A minibinder against a Streptomyces MarR family regulator

The binder covered a largely helical surface of its target, a winged helix-turn-helix transcriptional regulator of the MarR family from Streptomyces. The site mixed nonpolar side chains with charged and polar ones and extended into nearby loops.

Target sequence: MTSRTTALDRLLTLAGRLTEVMERGMAERGLNRAQATLLMVLHHGGPTVQRGLSQALGVTPRHVTGLVDTLEAEGWVERRPHPTDRRASMVTLTTKGEAAVTTMNEERRNWAEQLFAKVPESELHTFIAILDTLDSCVAPKGEQPHCAS

Starting design, a 73-residue minibinder: MFLRVSAEEIKRLLEERGLKVREVKIDEWGGEAIVAIQVEDNGYLRNLVILATTDDAEEIAEQLLELFRERLQ

Structure prediction before any mutation:
């Protein structure tokens, strides 16, 4: 077992555990990953027509319609008239949806603070740089791995 | 994928294409690379957003420009 093998194994183990914690937190709110992502997109982009959500998320219009229908039925989003095209409607976060995004972001910040509480700032910056280097070696989705940038 | 493209580079590329960009924000929430911009359009501010599936700044800028041109956000 080399130190590089140890580092890889620990990285894979920790990444899996962190992902599970994050997904559990979303599930406790009644949201899956796709639903939470759509809410985040609306948080950053504001009111958006469904075709715009399809393009922003990179998913089919039918998939967006299903997500929006569910999220609207559960009170996370609502449809409002488009300000300049009366045949279109804007998907908008409700007060409940805005609160969920705010809470998820607060929880992310608090978790990051706790996770790195014992890590000095200089070491944290080094760690981020190492992560950036490693990611440059991992191929984009559907491509062969490579380490040359 | 970590998004290595800077907010400044995206802003520059969009401005080369004629947009009046006020702000570019990048948020890597939940393993997603959310790129959001605020642009001025005929005196109004518009927010546009994508999930980046590439770290190619030109492709990201083109996707945002398409949203702007089609007025989907």
């Amino acid at each position: 077992m080399t130190s590089r093998t140890t580092a890889l194994d620990r990285l894979l183990t920790l990444a899996g555990r962190l992902t599970e914690v994050m997904e559990r937190g979303m599930a406790e709110r009644g949201l899956n990953r796709a639903q939470a992502t759509l809410l985040m997109v609306l948080h950053h982009g504001g009111p958006t027509v469904q075709r715009g959500l399809s393009q922003a998320l990179g998913v089919t219009p039918r998939h967006v319609t299903g997500l929006v229908d569910t999220l609207e039925a559960e009170g996370w989003v609502e449809r409002r008239p488009h300000p300049t095209d009366r045949r279109a409607s804007m998907v908008t976060l409700t007060t409940k949806g805005e609160a969920a995004v705010t809470t998820m972001n607060e929880e992310r910040r608090n978790w990051a603070e706790q996770l790195f509480a014992k890590v000095p700032e200089s070491e944290l910056h080094t760690f981020i740089a190492i992560l950036d280097t490693l990611d440059s070696c991992v191929a984009p989705k559907g491509e062969q791995p490579h380490c040359a940038s | 994928m970590f998004l290595r493209v800077s907010a400044e580079e995206i802003k520059r590329l969009l401005e080369e294409r004629g947009l009046k960009v006020r702000e570019v924000k990048i948020d890597e929430w939940g393993g997603e690379a959310i790129v959001a911009i605020q642009v001025e359009d005929n005196g109004y501010l518009r927010n546009l957003v994508i999930l980046a599936t590439t770290d190619d700044a030109e492709e990201i800028a083109e996707q945002l420009l398409e949203l702007f041109r089609e007025r989907l956000q």

All structures and outcomes were computed rather than measured, each effect coming from a comparison of modelled interfaces. Every variant was made from the current lead, at first the starting design, and compared with it. Mutations always refer to binder residues.

Phe2Lys lowered the predicted affinity. In the binder's N-terminal loop, Phe2 had lain against target Leu131, Asp132 and Asp135, with a backbone hydrogen bond to Asp135. Lysine made no lasting contact despite the nearby acids, and binder Arg4 also lost some of its hold. Nonpolar bulk seemed more useful here than positive charge.

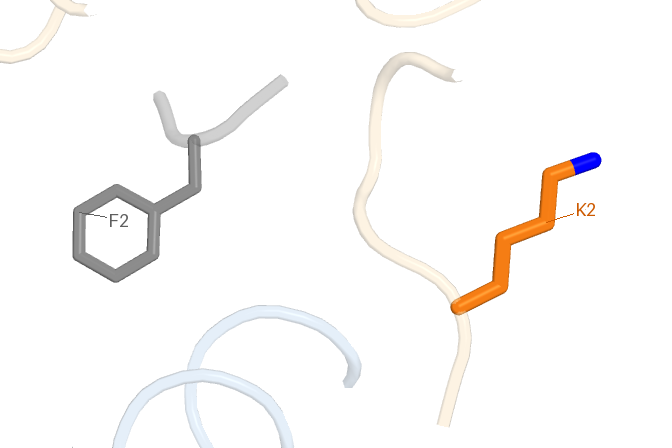
Phe2Lys, with the old binder laid onto the new pose, the old side chain gray and the new one orange; target residues, blue in other close-ups, are too distant to be drawn. Here and below, any dashes link polar atoms that lie close in one sampled model; the description keeps to bonds found in a majority of the models.

With Phe2Tyr/Trp29Phe, the binder was expected to bind less avidly. Tyr2 hydrogen-bonded to the backbone of target Leu131 and kept Asp135, but left Asp132. In another binder loop, Trp29 had spanned target Met26, Ala36, Thr37, Met40 and Arg108, and the smaller phenylalanine no longer reached Met26 or Thr37. That reduced coverage was a plausible cause, although either mutation could have contributed.

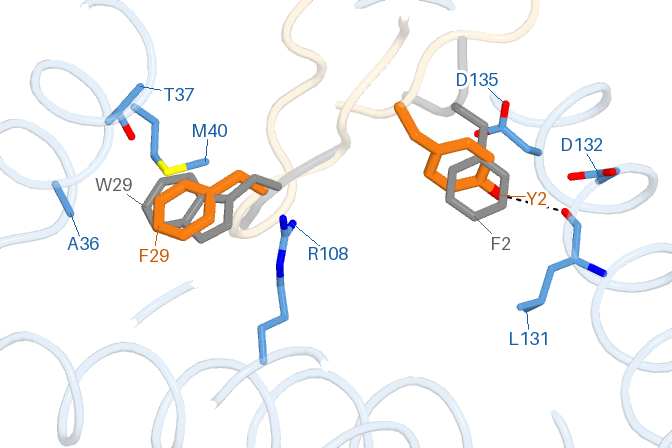
Phe2Tyr/Trp29Phe, with target Ala36, Thr37, Met40, Arg108, Leu131, Asp132 and Asp135.

Upon Glu66Arg, the modelled complex formed about as readily as before. Both side chains, on the binder's second helix, only grazed target Gln55, which probably explained why reversing the charge mattered so little.

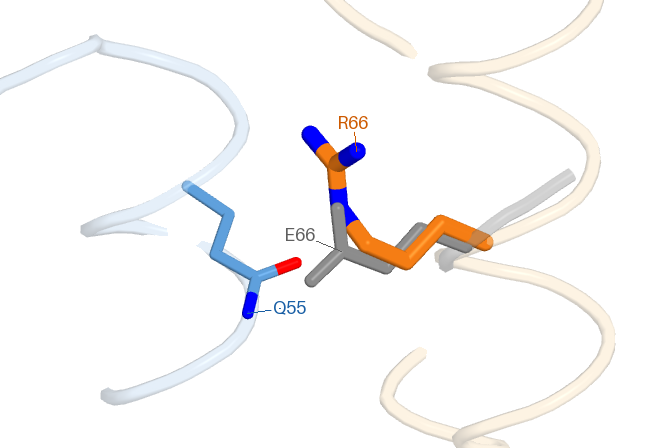
Glu66Arg, with target Gln55.

Arg4Lys left the predicted affinity essentially flat. Arginine in this loop had formed a salt bridge with target Asp135, touched Ser136 and hydrogen-bonded to the backbone of Asp132. Lysine kept that hydrogen bond and rested on Asp132 instead. The particular salt bridge appeared dispensable, at least while a cation remained beside the acidic patch.

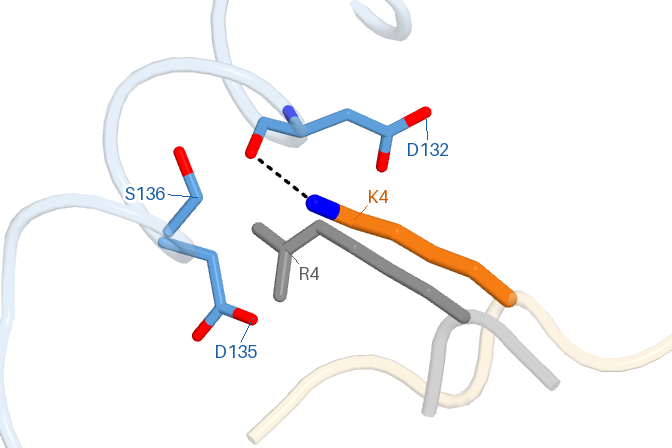
Arg4Lys, with target Asp132, Asp135 and Ser136.

The Arg4Gln/Ala36Asp variant was expected to bind far less avidly. Neutral Gln4 gave up the arginine's bonds and merely brushed target Asp132. On the second strand, Asp36 added a hydrogen bond to target His44, which alanine had simply touched, but binder Trp29, Gly30 and Asn47 all lost contacts. The missing cation, the cost of stripping water from a new carboxylate, or both could have been responsible.

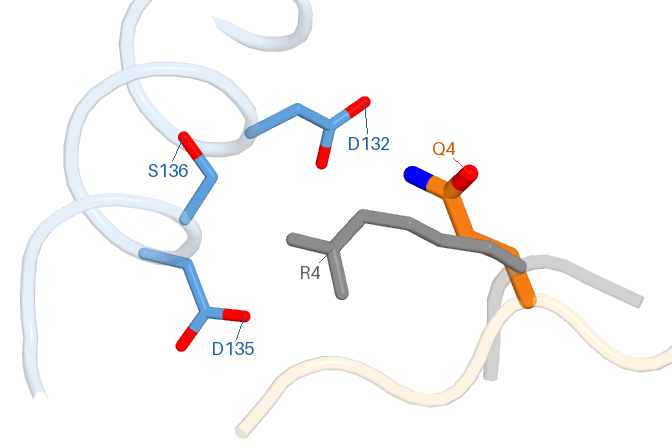
Arg4Gln, with target Asp132, Asp135 and Ser136.

Upon Met1Tyr/Ile34Asn, the complex was predicted to form much less readily, and the binder could not be placed reliably. Met1 had only skimmed target Asp135, whereas Ile34, on the second strand, had leaned against target His44. A polar amide in place of that nonpolar support was the likelier culprit, but the mutations were not separated.

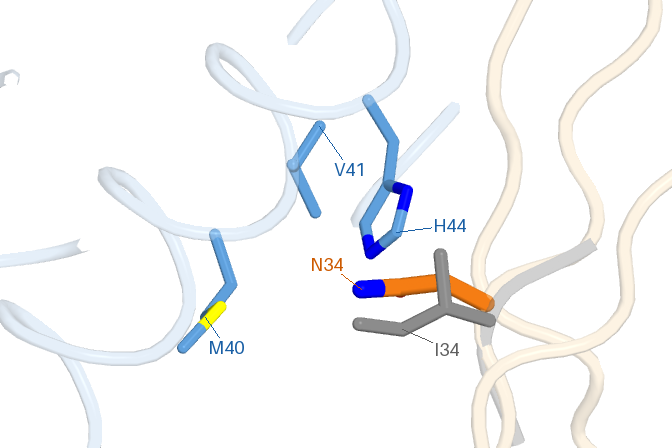
Ile34Asn, with the variant laid onto the earlier design's pose beside target Met40, Val41 and His44.

For Phe2Arg/Trp29Phe, the computed affinity fell. Arg2 formed a salt bridge with target Asp132 and stayed against Asp135, but lost Leu131. Phe29 retained only target Ala36 and Met40. Both variants carrying Phe29 had thus fared worse, consistent with a need for the larger indole, though each had also replaced Phe2.

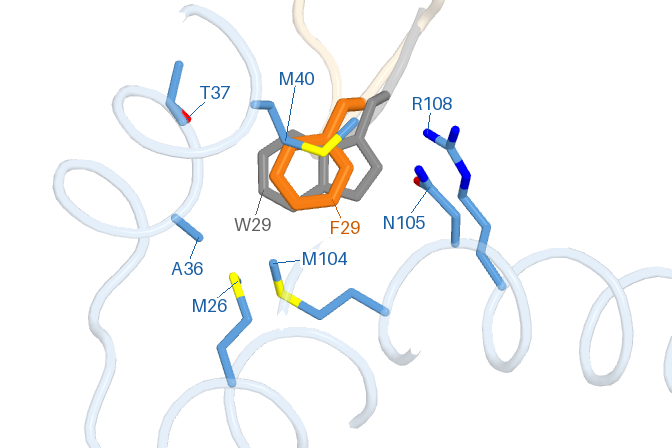
Trp29Phe, with target Met26, Ala36, Thr37, Met40, Met104, Asn105 and Arg108.

With Arg71Asn, the binder was expected to bind much as before. Arg71, near the end of the second helix, had scarcely reached target His82, and asparagine found no steady partner. There was apparently little to lose.

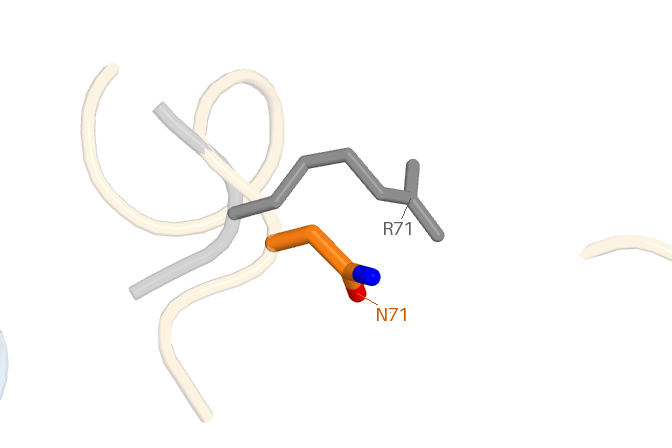
Arg71Asn, with no target residue near enough to be drawn.

Upon Glu32Ser/Leu72Ala, the modelled complex formed about as readily. Loop residue Glu32 had only brushed target Arg33 and Thr37, and serine still brushed Thr37. Leu72, in the C-terminal tail, had shared a backbone hydrogen bond with target Val49 and lain against it, Arg51, Gly52 and Gln55. Alanine reduced all this to glancing contact, suggesting that the tail contributed less than its packing implied.

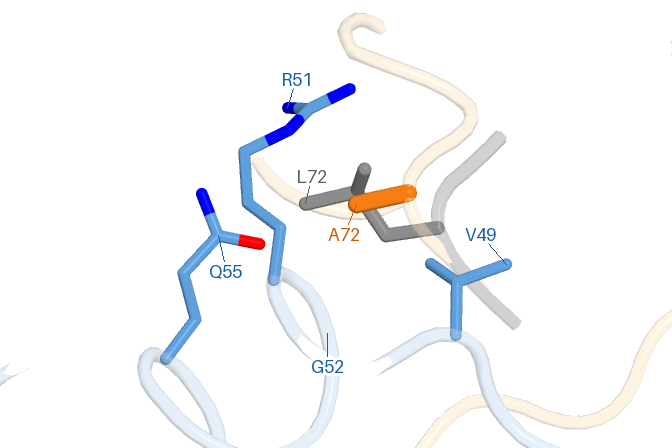
Leu72Ala, with target Val49, Arg51, Gly52 and Gln55.

Met1Ser brought no clear change in predicted affinity. Either terminal residue made only faint contact with target Asp135. Binder Arg4 shifted toward target Asp132 and gained a salt bridge there, while binder Trp29 slipped off target Met26, with no evident net effect.

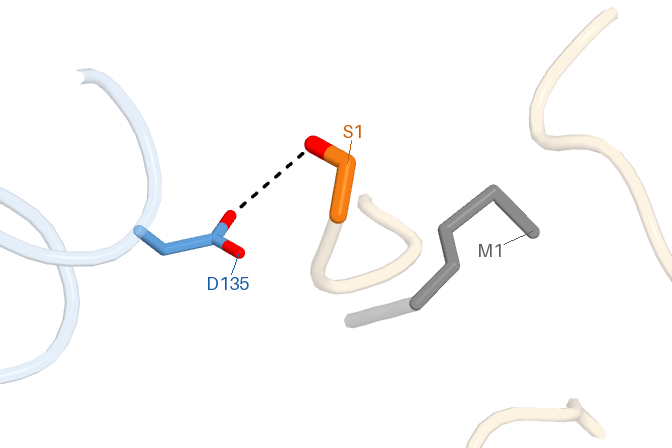
Met1Ser, with target Asp135.

With Leu51Asp, the binder was expected to bind far less avidly, and no dependable arrangement of the complex emerged. Leu51, on the third strand, had nestled among target Thr37, Val41 and Leu57 and made a backbone hydrogen bond with Ala56. Aspartate presumably failed because this mostly nonpolar patch offered its charge nothing to replace water.

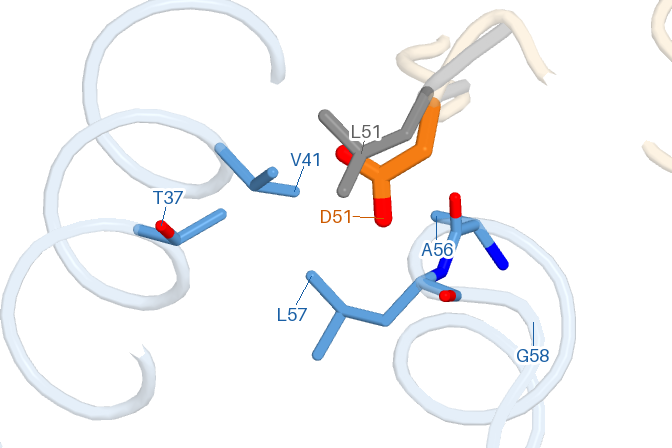
Leu51Asp, with the variant laid onto the earlier design's pose beside target Thr37, Val41, Ala56, Leu57 and Gly58.

Upon Asp27Lys, the complex was predicted to form much less readily, again with no trustworthy placement. On the first strand, Asp27 had hydrogen-bonded to target His44 and formed a salt bridge with target Arg108. Lysine could not accept that hydrogen bond and would have faced a like charge, so the reversal probably turned an anchor into a source of repulsion.

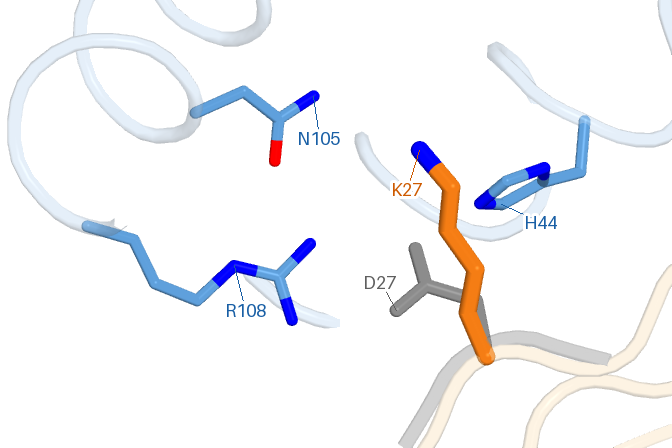
Asp27Lys, with the variant laid onto the earlier design's pose beside target His44, Asn105 and Arg108.

Val49Ala raised the predicted affinity, and this variant became the current lead. Binder Val49, on the third strand, had touched target Val41 and Gly45, whereas alanine touched Val41 and His44. Binder Ile34 now reached target Met40 and Val41, and binder Gln63 hydrogen-bonded to the backbone of target Gln55, although a few other contacts lapsed. Trimming the branched side chain seemed to let the sheet settle more closely against the target helix.

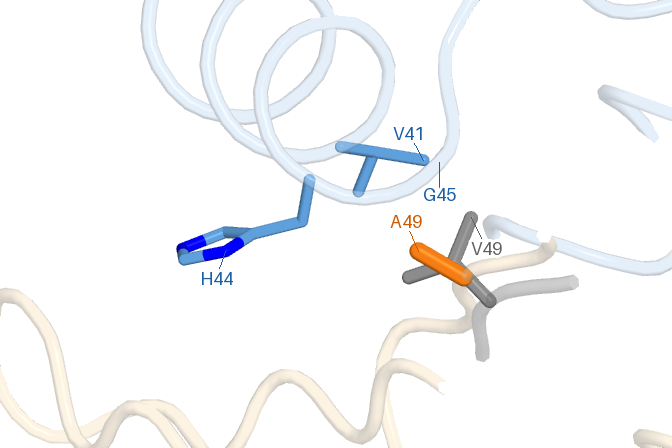
Val49Ala, with target Val41, His44 and Gly45.

With Asn47His, the binder was expected to bind about as avidly as the new lead. Both residues, on the third strand, rested on target Gly45, so the ring appeared to add nothing. Elsewhere, a salt bridge that the lead made between binder Glu32 and target Arg33 disappeared without evident cost.

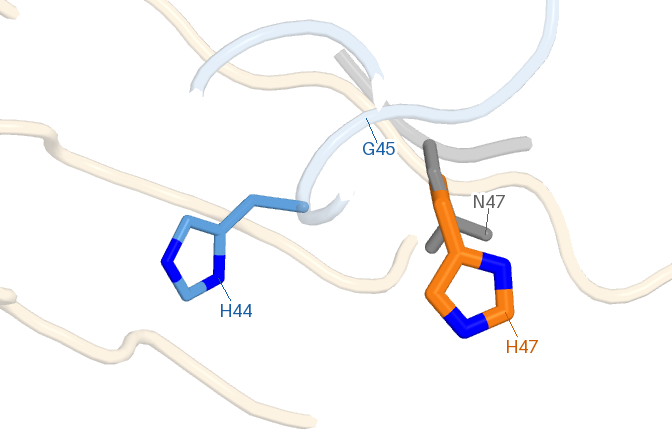
Asn47His, with target His44 and Gly45.

Upon Leu67Asn/Glu70Lys, the modelled complex formed about as readily. In the lead's second helix, Leu67 had touched target Gly52, and Glu70 had formed a salt bridge with target Arg51. Asn67 hydrogen-bonded to Gln55 and the Gly52 backbone, while Lys70 abandoned Arg51 for Gln55. The new polar contacts may have offset the lost ion pair.

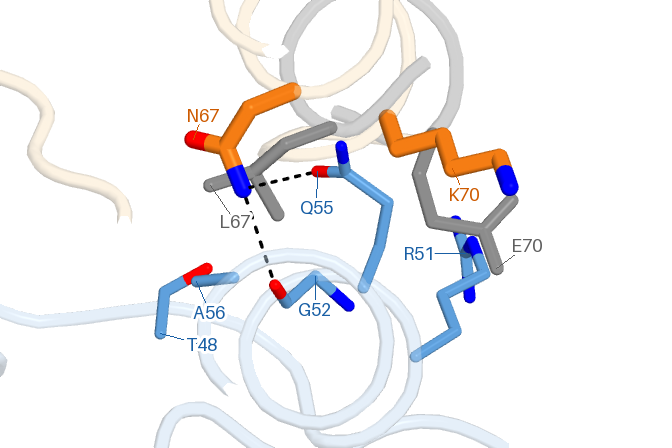
Leu67Asn/Glu70Lys, with target Thr48, Arg51, Gly52, Gln55 and Ala56.

For Gln73Asn, the computed affinity stayed roughly level. The terminal glutamine had no persistent partner in the lead, and asparagine only skimmed target His82, Pro83 and Thr84, probably too lightly to matter.

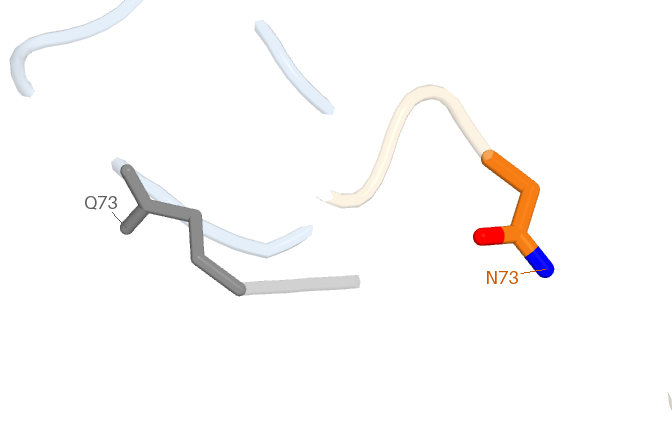
Gln73Asn, with the old binder laid onto the new pose and no target residue near enough to be drawn.

With Ala36Met/Leu48Phe, the binder was expected to bind far less avidly. Met36 lay against target His44 as alanine had, and Phe48, on the third strand, grazed target Gly45 as leucine had. Binder Gln63 lost its hydrogen bond to target Gln55 while binder Glu70 gained one. These contacts did not explain so large a drop, though added bulk may have strained the fit or the binder's own fold.

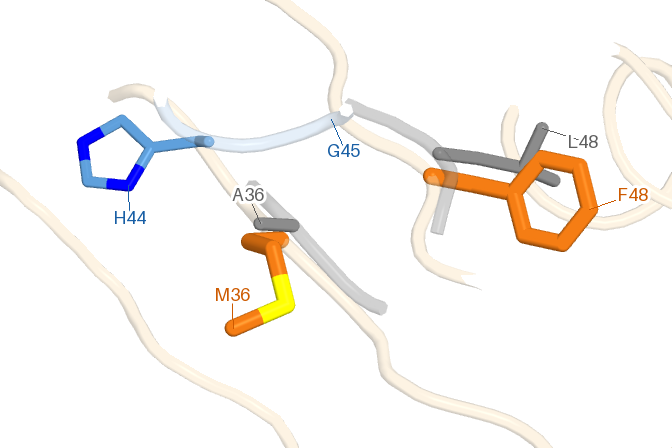
Ala36Met/Leu48Phe, with target His44 and Gly45.

Upon Ile34Val/Glu70Gln, the complex was predicted to form less readily. Valine, shorter by one carbon, kept target His44 but lost Met40 and Val41, and Gln70 gave up the salt bridge to target Arg51. Since that bridge had been lost without net harm in Leu67Asn/Glu70Lys, suspicion fell more on position 34, though neither mutation was tested alone.

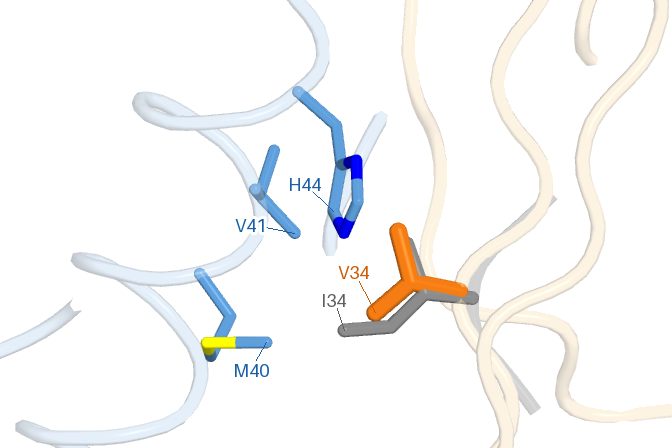
Ile34Val, with target Met40, Val41 and His44.

Phe2Ile/Leu67Val raised the predicted affinity, and both mutations were carried forward. Ile2 kept only target Asp135 of the phenylalanine's partners. Val67 moved from target Gly52 to Gln55 and Ala56, while binder Gln63 gained a hydrogen bond to the Ala56 backbone and binder Glu70 reached Gly52. Closer seating of the second helix was a plausible source of the gain, but the shares of the two mutations remained unknown.

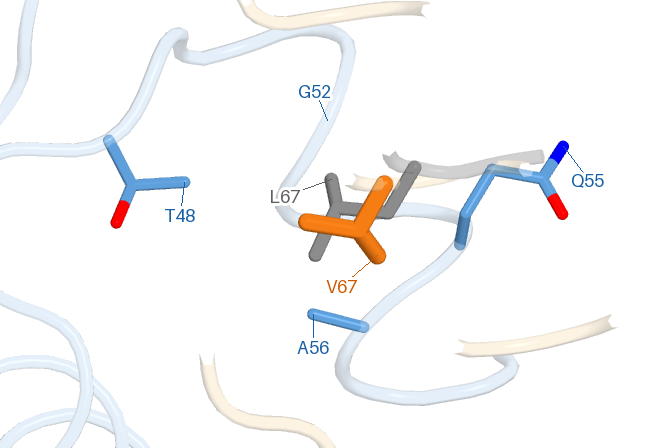
Leu67Val, with target Thr48, Gly52, Gln55 and Ala56.

The best design overall was therefore Phe2Ile/Val49Ala/Leu67Val. It had a confidently modelled interface and was predicted to bind far better than the starting design.

Final sequence: MILRVSAEEIKRLLEERGLKVREVKIDEWGGEAIVAIQVEDNGYLRNLAILATTDDAEEIAEQLLEVFRERLQ

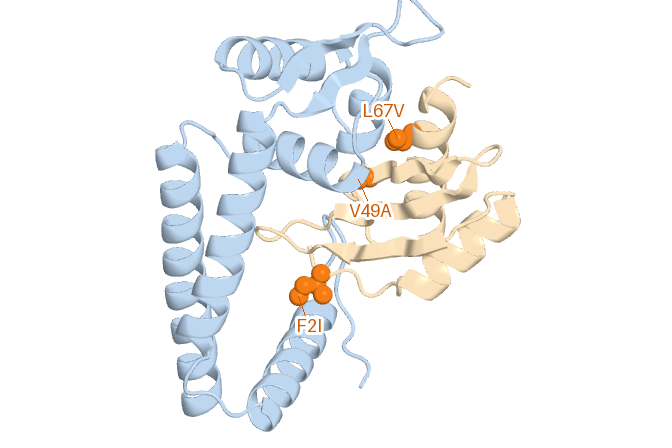
The whole final complex, with the target pale blue, the binder pale orange and the side chains that differ from the start as orange spheres.

The predictions favored a binder built around the target helix bearing Thr37, Met40, Val41 and His44. The clearest needs were an acid at binder position 27, facing target His44 and Arg108, a nonpolar side chain at 51, against target Thr37 and Leu57, and a small one at 49. Evidence from paired mutations, and so less certain, supported tryptophan at 29, isoleucine at 34 and alanine at 36.

Toward the edges, the predictions favored a nonpolar residue at binder position 2 and arginine or lysine at 4, beside the target's acidic patch. Valine at 67, against target Gln55 and Ala56, accompanied the gain made with Ile2. Binder positions 1, 32, 47, 66 and 71 to 73 tolerated the substitutions tried. The changes most clearly disfavored were a positive charge at 27, a negative charge at 51 and lysine at 2, with added bulk at 36 or 48 and a shorter or polar residue at 34 also suspect.